Designing a Minibinder Around a Phenylalanine on a Streptomyces DUF3558 Domain

One phenylalanine gives this binding site its character. It sits on a short target helix, its greasy ring surrounded by charged neighbors, and much of the starting binder gathers around it. The target is a DUF3558 domain-containing protein from Streptomyces, and the binder is a 68-residue minibinder. Nobody has made or tested any binder described here; the structures and the binding effects alike are computed predictions.

The target sequence: MIVRTNRLGAALIALSFAATCAGCSGSDRGYSVPTSVCGFPAPKSAVGPLLPNGDKVREVPGGSDSGGTSRGCDVLVDQKRAFSVTVSKVKKFYDPMSELESFKFTDRAEMTRLGFEGAGAVGDKSSMVSAKCGVDGAPYVNVDVTVNRDVDSDTSKRRKDLERFTREYTTGVLKNLGCA
The starting binder: MKEELKKMSIKELLEVMFDLYDELGDYGTLNDVFFPIKMMYRTEDTPEMKKAIIEFIEELASVVESEQ

Modelled complex:
């Protein structure tokens, strides 16, 4: 996209300084960190690390199936994707550490201490958990997360933030769906 | 490009698809098309499924090229 600049006005007419309106905010974001993602509650402390600095945060639909068993959402900052989630009700256990799921990860590692019955995996920019939860005739709920590596170039930190988000978000999903 | 894609396994095709998806700066316009396809790797490999993945890859590549 090419932005045309028609004319540079000479805006150096006066150096009148108004006192700065100092905000006493501890944040340098121009937006409030969301407290829900894809219709499920999510703690601000888990969501915030996956978001870059910017002016506007927005969630857009990431799609759904016609049966209502899966739903995806993208979270954007300044029209660029920061992270995406997919929440799926599934009839089979899909092991995040299996060969079937391996293509989704770089440097895949098993997630431990999930806080719910299930299995999980994390990679450089993606995570997956499969949680035991019997709803709508499906014995499992999967949560898949991807995070844009441009949000944080520190891969070690990004993996930790992704693990924390996935663990805490999935806990909220299971509670919201009525899973014990 | 299409002839090379036809020689690939579904797993290889999905890796190509995800790589192209990551190159896009604005994902919102493709989410409704991308969502059903990204779950296909859990179904049995059929010629119809493989054809659908290849067609989506070609659409993604076209969108990526048009944004250059």

That phenylalanine is the target's F103, on the helix running from E99 to K104. In the starting model, the binder's second helix lays K11, L14, E15 and F18 against it, and Y41 reaches it from the third helix. K11 also pairs with the target's E99, and the binder's R42 pairs with E101. Further along, the binder's F35 settles among small target residues, including G62, G63 and S70, while D22 pairs with the target's R81 and K125. Each variant below is compared with the baseline, meaning the best design so far.

If Y41A were made, would binding to the target suffer? Y41 sits on the binder's third helix, packing on the target's L100, E101, F103 and K104 and hydrogen bonding to E101 and K104. Yes, binding is predicted to suffer, and the baseline stays as it was. The model doesn't place A41 with confidence, so its new contacts can't be described. Alanine has neither a ring nor a hydroxyl, which probably costs both the packing and the hydrogen bonds.

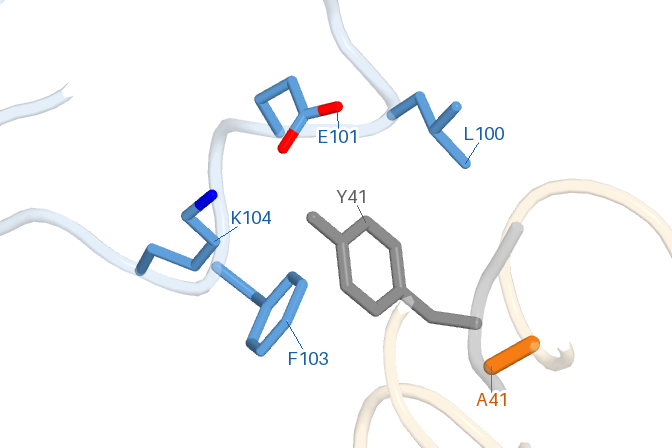
Y41A laid onto the earlier design's pose, with the old side chain in gray, the new one in orange and the target's L100, E101, F103 and K104 in blue. Throughout, dashed lines are the polar contacts of just the one model drawn; some don't hold up in repeat predictions, and the text doesn't count them.

Would Y41N disrupt binding to the target? The starting tyrosine is still in place, with the same packing and the same two hydrogen-bonding partners. Yes, binding is predicted to be disrupted, and the baseline is unchanged. N41 has no reliable modelled position either. Asparagine can hydrogen bond, but it is small and polar, so a likely reason is that it can't replace the aromatic surface tyrosine offers to F103.

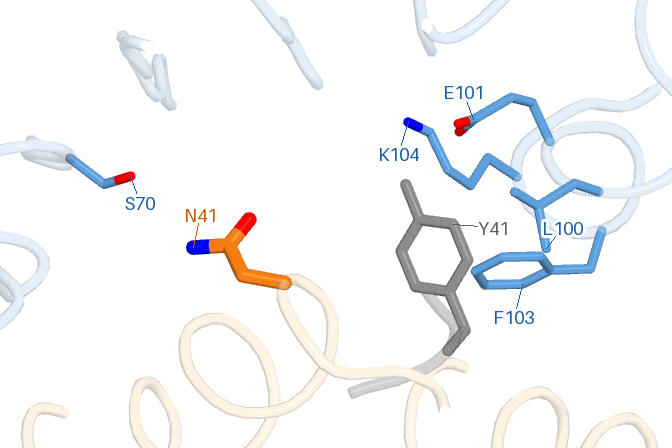
Y41N laid onto the earlier design's pose, near the target's S70, L100, E101, F103 and K104.

May I ask you to tell me whether the L14S variant binds the target less or more avidly than the baseline? L14, on the binder's second helix, packs on the target's F103. Less avidly, according to the prediction, so leucine stays. The model gives no trustworthy placement for S14. Serine is smaller and more polar than leucine, and probably makes a poor partner for a phenylalanine ring.

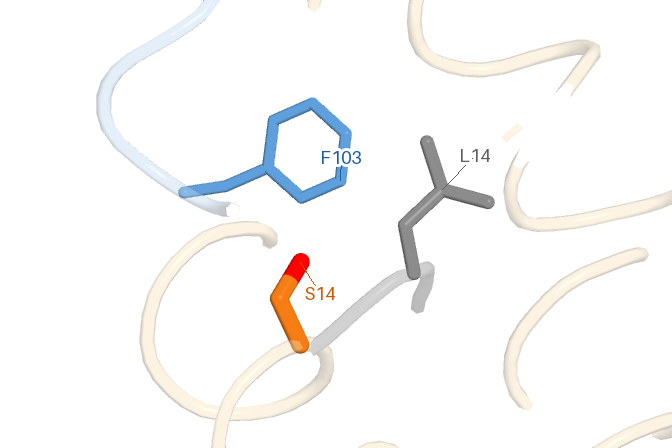
L14S beside the target's F103.

If F18W were made, would binding to the target suffer? F18 is one helical turn along from L14, and it too packs on F103. No, binding is predicted to improve, and F18W becomes part of the baseline. W18 still packs on F103 and now also reaches the target's K104 and T146. Nearby, the binder's D22 loses its salt bridge with R81, while the backbone of G25 gains a hydrogen bond to R81 and D26 gains contacts with K80 and N148. The larger aromatic surface of tryptophan is a plausible source of the gain, though the shifts in the loop may contribute.

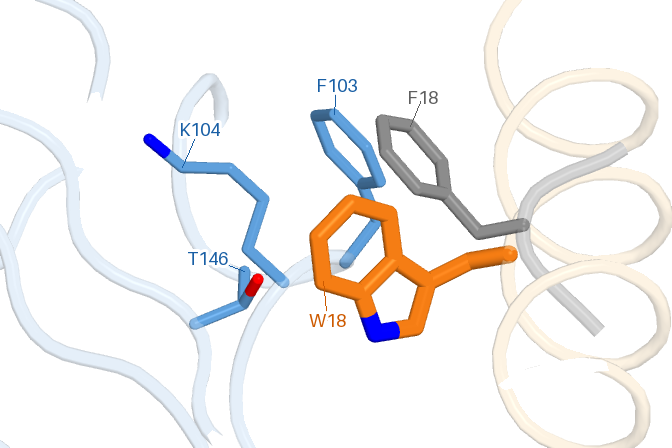
F18W beside the target's F103, K104 and T146.

Would E15K disrupt binding to the target? E15 lies on the same binder helix and only grazes F103, so this mutation swaps a negative charge for a positive one at the edge of the ring. No, binding looks undisturbed in the prediction, and with no gain to carry forward, the baseline keeps its glutamate. K15 packs on F103 more fully, but the hydrogen bonds from G25 to R81 and from D26 to N148 disappear. These changes may offset each other.

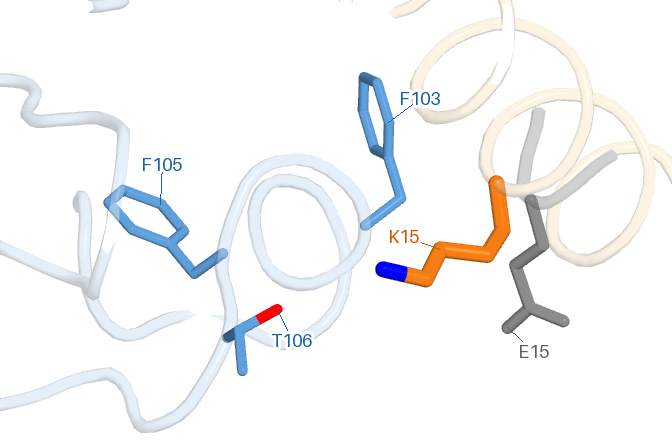
E15K near the target's F103, F105 and T106.

May I ask you to tell me whether the Y21K variant binds the target less or more avidly than the baseline? Y21 sits near the end of the binder's second helix and makes only slight contact with the target's S84. Far more avidly, the prediction says, and Y21K joins F18W in the baseline. K21 itself does little, just brushing R81, which carries the same charge. The visible change is in the loop that follows: the backbones of L24 and G25 and the side chain of Y27 all now hydrogen bond with R81, while D26 loses its contacts with K80 and N148. The gain may come from that rearranged loop, but the contacts don't show how the lysine would cause it.

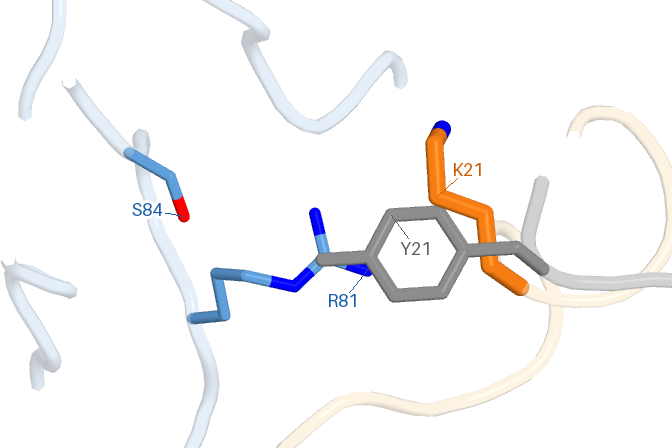
Y21K near the target's R81 and S84.

If D26N were made, would binding to the target suffer? D26 is in the binder's loop between its second and third helices, lightly touching the target's L76 and Q79. Yes, binding is predicted to suffer badly, so the aspartate stays. N26 actually gains a hydrogen bond to the backbone of Q79, while Y27 loses its hydrogen bond to R81. The mutation also removes a negative charge close to a positively charged part of the target, which may matter, but the contacts alone don't explain so large a drop.

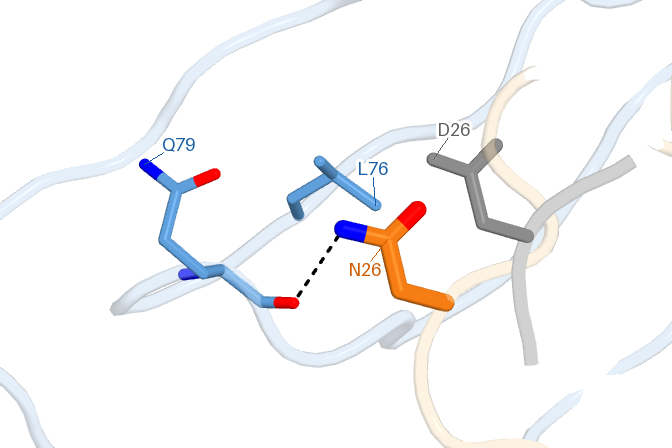
D26N near the target's L76 and Q79.

Would N31Q disrupt binding to the target? N31, on the binder's third helix, packs on the target's G62 and hydrogen bonds to D74. No, binding is predicted to hold about level, and the baseline keeps asparagine. Q31 makes the same two contacts. Glutamine carries the same amide group on a slightly longer side chain, which probably explains why so little changes.

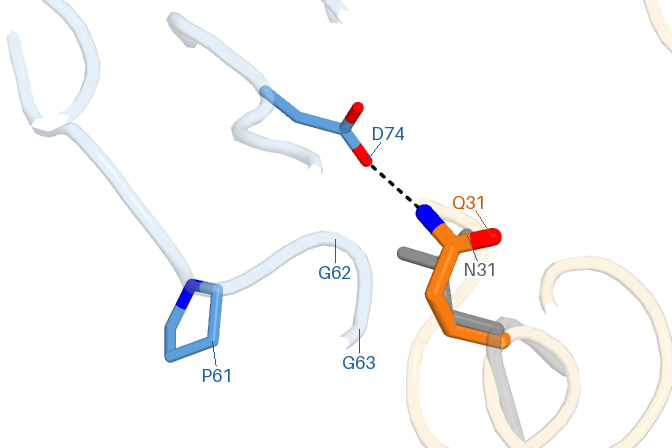
N31Q near the target's P61, G62, G63 and D74.

May I ask you to tell me whether the K11I variant binds the target less or more avidly than the baseline? K11, on the binder's second helix, packs on the target's E99 and forms a salt bridge with it. Far less avidly, by prediction, and lysine stays. I11 packs on E99 and L100, but it can't pair with a negative charge, and losing that pairing is the likeliest local cost. Other contacts go too: W18 loses its hydrogen bond to the backbone of K104, and the L24 and G25 backbones lose theirs with R81.

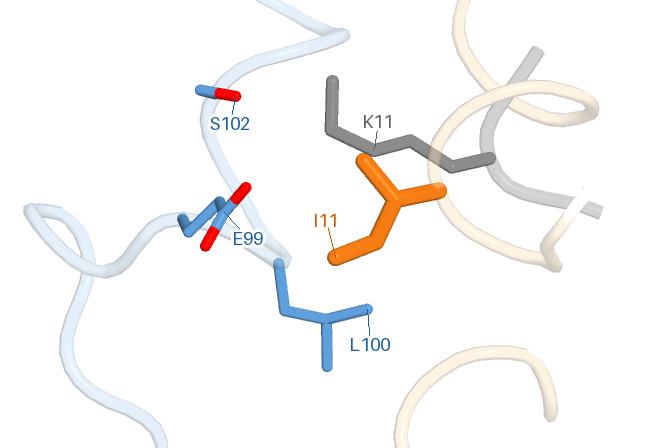
K11I near the target's E99, L100 and S102.

If K38Q were made, would binding to the target suffer? K38 sits on the binder's third helix and only brushes the target's T86. Yes, binding is predicted to suffer badly, and the baseline is unchanged. Q38 gains a hydrogen bond to T86, so the local contact looks better, not worse. Elsewhere, L24 and G25 lose their backbone hydrogen bonds with R81, and R42 no longer packs on L100. The lost positive charge may play a part, but the contacts at this position don't account for the result.

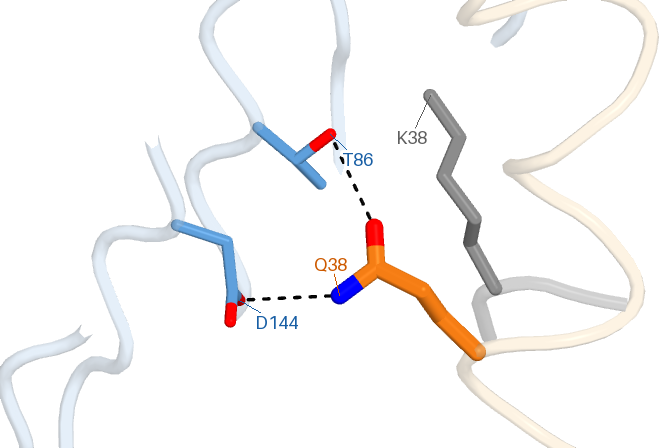
K38Q near the target's T86 and D144.

Would Y41H disrupt binding to the target? In the current baseline, Y41 packs on L100, E101 and F103 and hydrogen bonds to E101 and K104. Yes, binding is predicted to be strongly disrupted, and tyrosine stays. H41 keeps its packing on L100 and F103 and its hydrogen bond to E101, but loses the one to K104. R42 also loses its packing on L100 and its salt bridge with D144. Histidine is aromatic but smaller and more polar than tyrosine, so it is probably only a partial substitute.

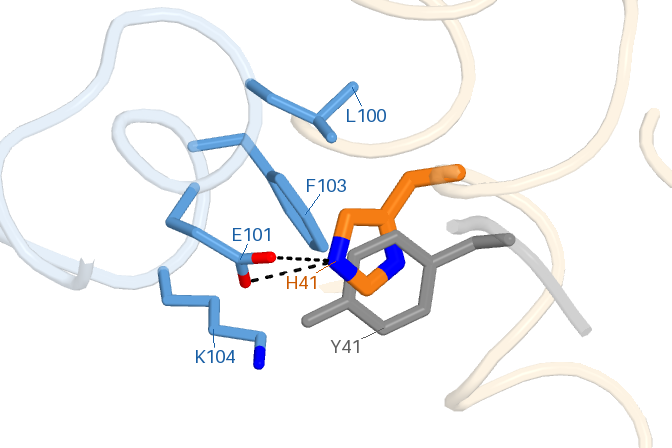
Y41H near the target's L100, E101, F103 and K104.

May I ask you to tell me whether the E15K variant binds the target less or more avidly than the baseline? This is the earlier charge swap, now made alongside K21, with E15 packing on F103. About equally avidly, the model predicts, and glutamate stays. K15 packs on F103 as well. Either side chain can lay its carbon chain against the ring, which may be why the sign of the charge matters little.

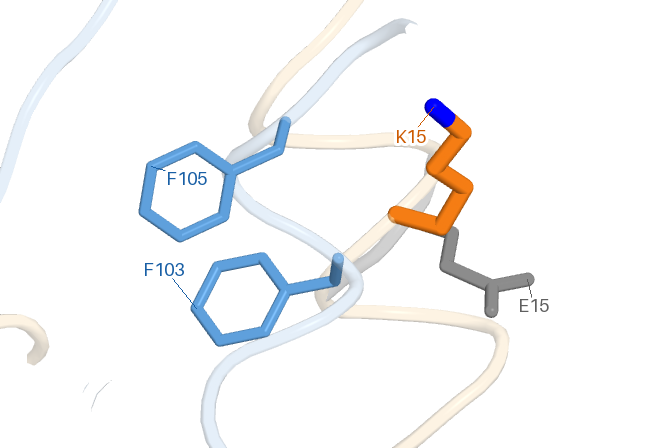
E15K, made in the later baseline, near the target's F103 and F105.

If L14T were made, would binding to the target suffer? L14 still packs on F103 in the current baseline. Yes, binding is predicted to suffer badly, and leucine is kept. T14 can't be placed with confidence. Threonine does carry a methyl group, but it is smaller than leucine and has a polar hydroxyl, so it likely covers the phenylalanine less well.

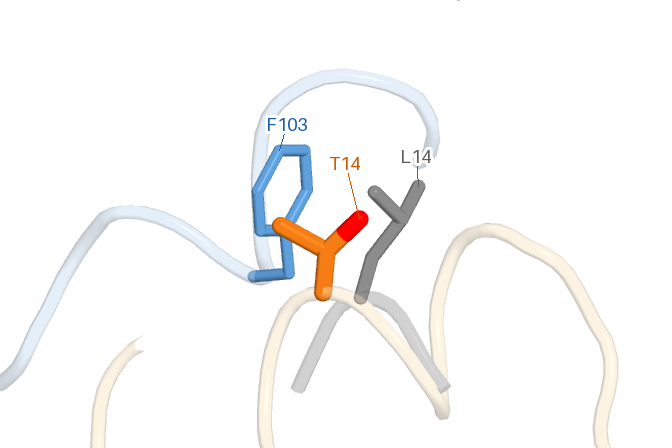
L14T laid onto the earlier design's pose, beside the target's F103.

Would R42H disrupt binding to the target? R42 follows the binder's third helix, packing on the target's Y94 and L100 and forming salt bridges with E101 and D144, despite the like charge of K104 close by. Yes, binding is predicted to be strongly disrupted, so arginine stays. The model is unsure where H42 goes. Histidine is shorter and mostly uncharged at neutral pH, so it is probably a weak replacement between two acidic residues.

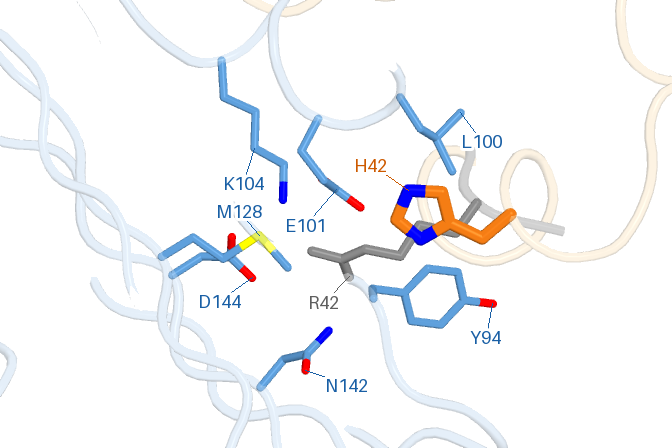
R42H near the target's Y94, L100, E101, K104, M128, N142 and D144.

May I ask you to tell me whether the Y27F variant binds the target less or more avidly than the baseline? Y27, in the binder's loop, packs on the target's R81 and hydrogen bonds to it. About equally avidly, the prediction says, and the baseline keeps tyrosine. F27 still packs on R81 but, without a hydroxyl, loses the hydrogen bond. The packing is probably the larger part of what this side chain contributes.

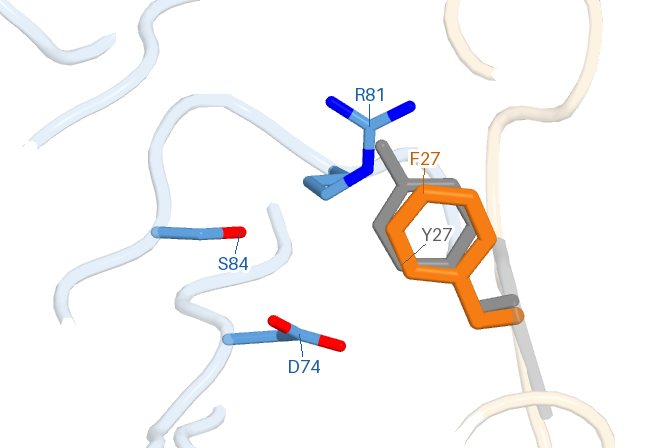
Y27F near the target's D74, R81 and S84.

The best design is therefore the starting binder with F18W/Y21K, predicted to bind far better than the start.

The final binder: MKEELKKMSIKELLEVMWDLKDELGDYGTLNDVFFPIKMMYRTEDTPEMKKAIIEFIEELASVVESEQ

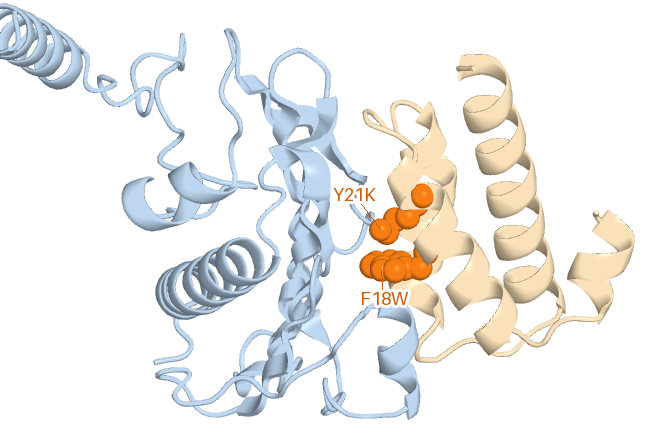
The whole final complex, with the target in pale blue, the binder in pale orange and the side chains that differ from the start as orange spheres.

What does this target want from a binder? The predictions favor greasy and aromatic cover for F103: leucine at 14, where serine and threonine both fall short; tryptophan at 18; and tyrosine at 41, where alanine, asparagine and histidine all do worse. Around that ring they favor positive charge facing the target's acids, with K11 on E99 and R42 on E101 and D144.

At the other end, R81 is met by the loop's backbone and by an aromatic at 27, where the hydroxyl seems optional. Lysine at 21 is strongly favored over tyrosine, for reasons its own contacts don't reveal. Positions 15 and 31 tolerate the swaps tried. F35 fills the area around G62, G63 and S70, but no variant tests it.

The things to avoid are small or polar replacements at 14 and 41, and loss of the positive charge at 11 or 42. D26 and K38 also look best left alone, even though their substitutes each gain a hydrogen bond: one new local contact doesn't guarantee a better predicted binder.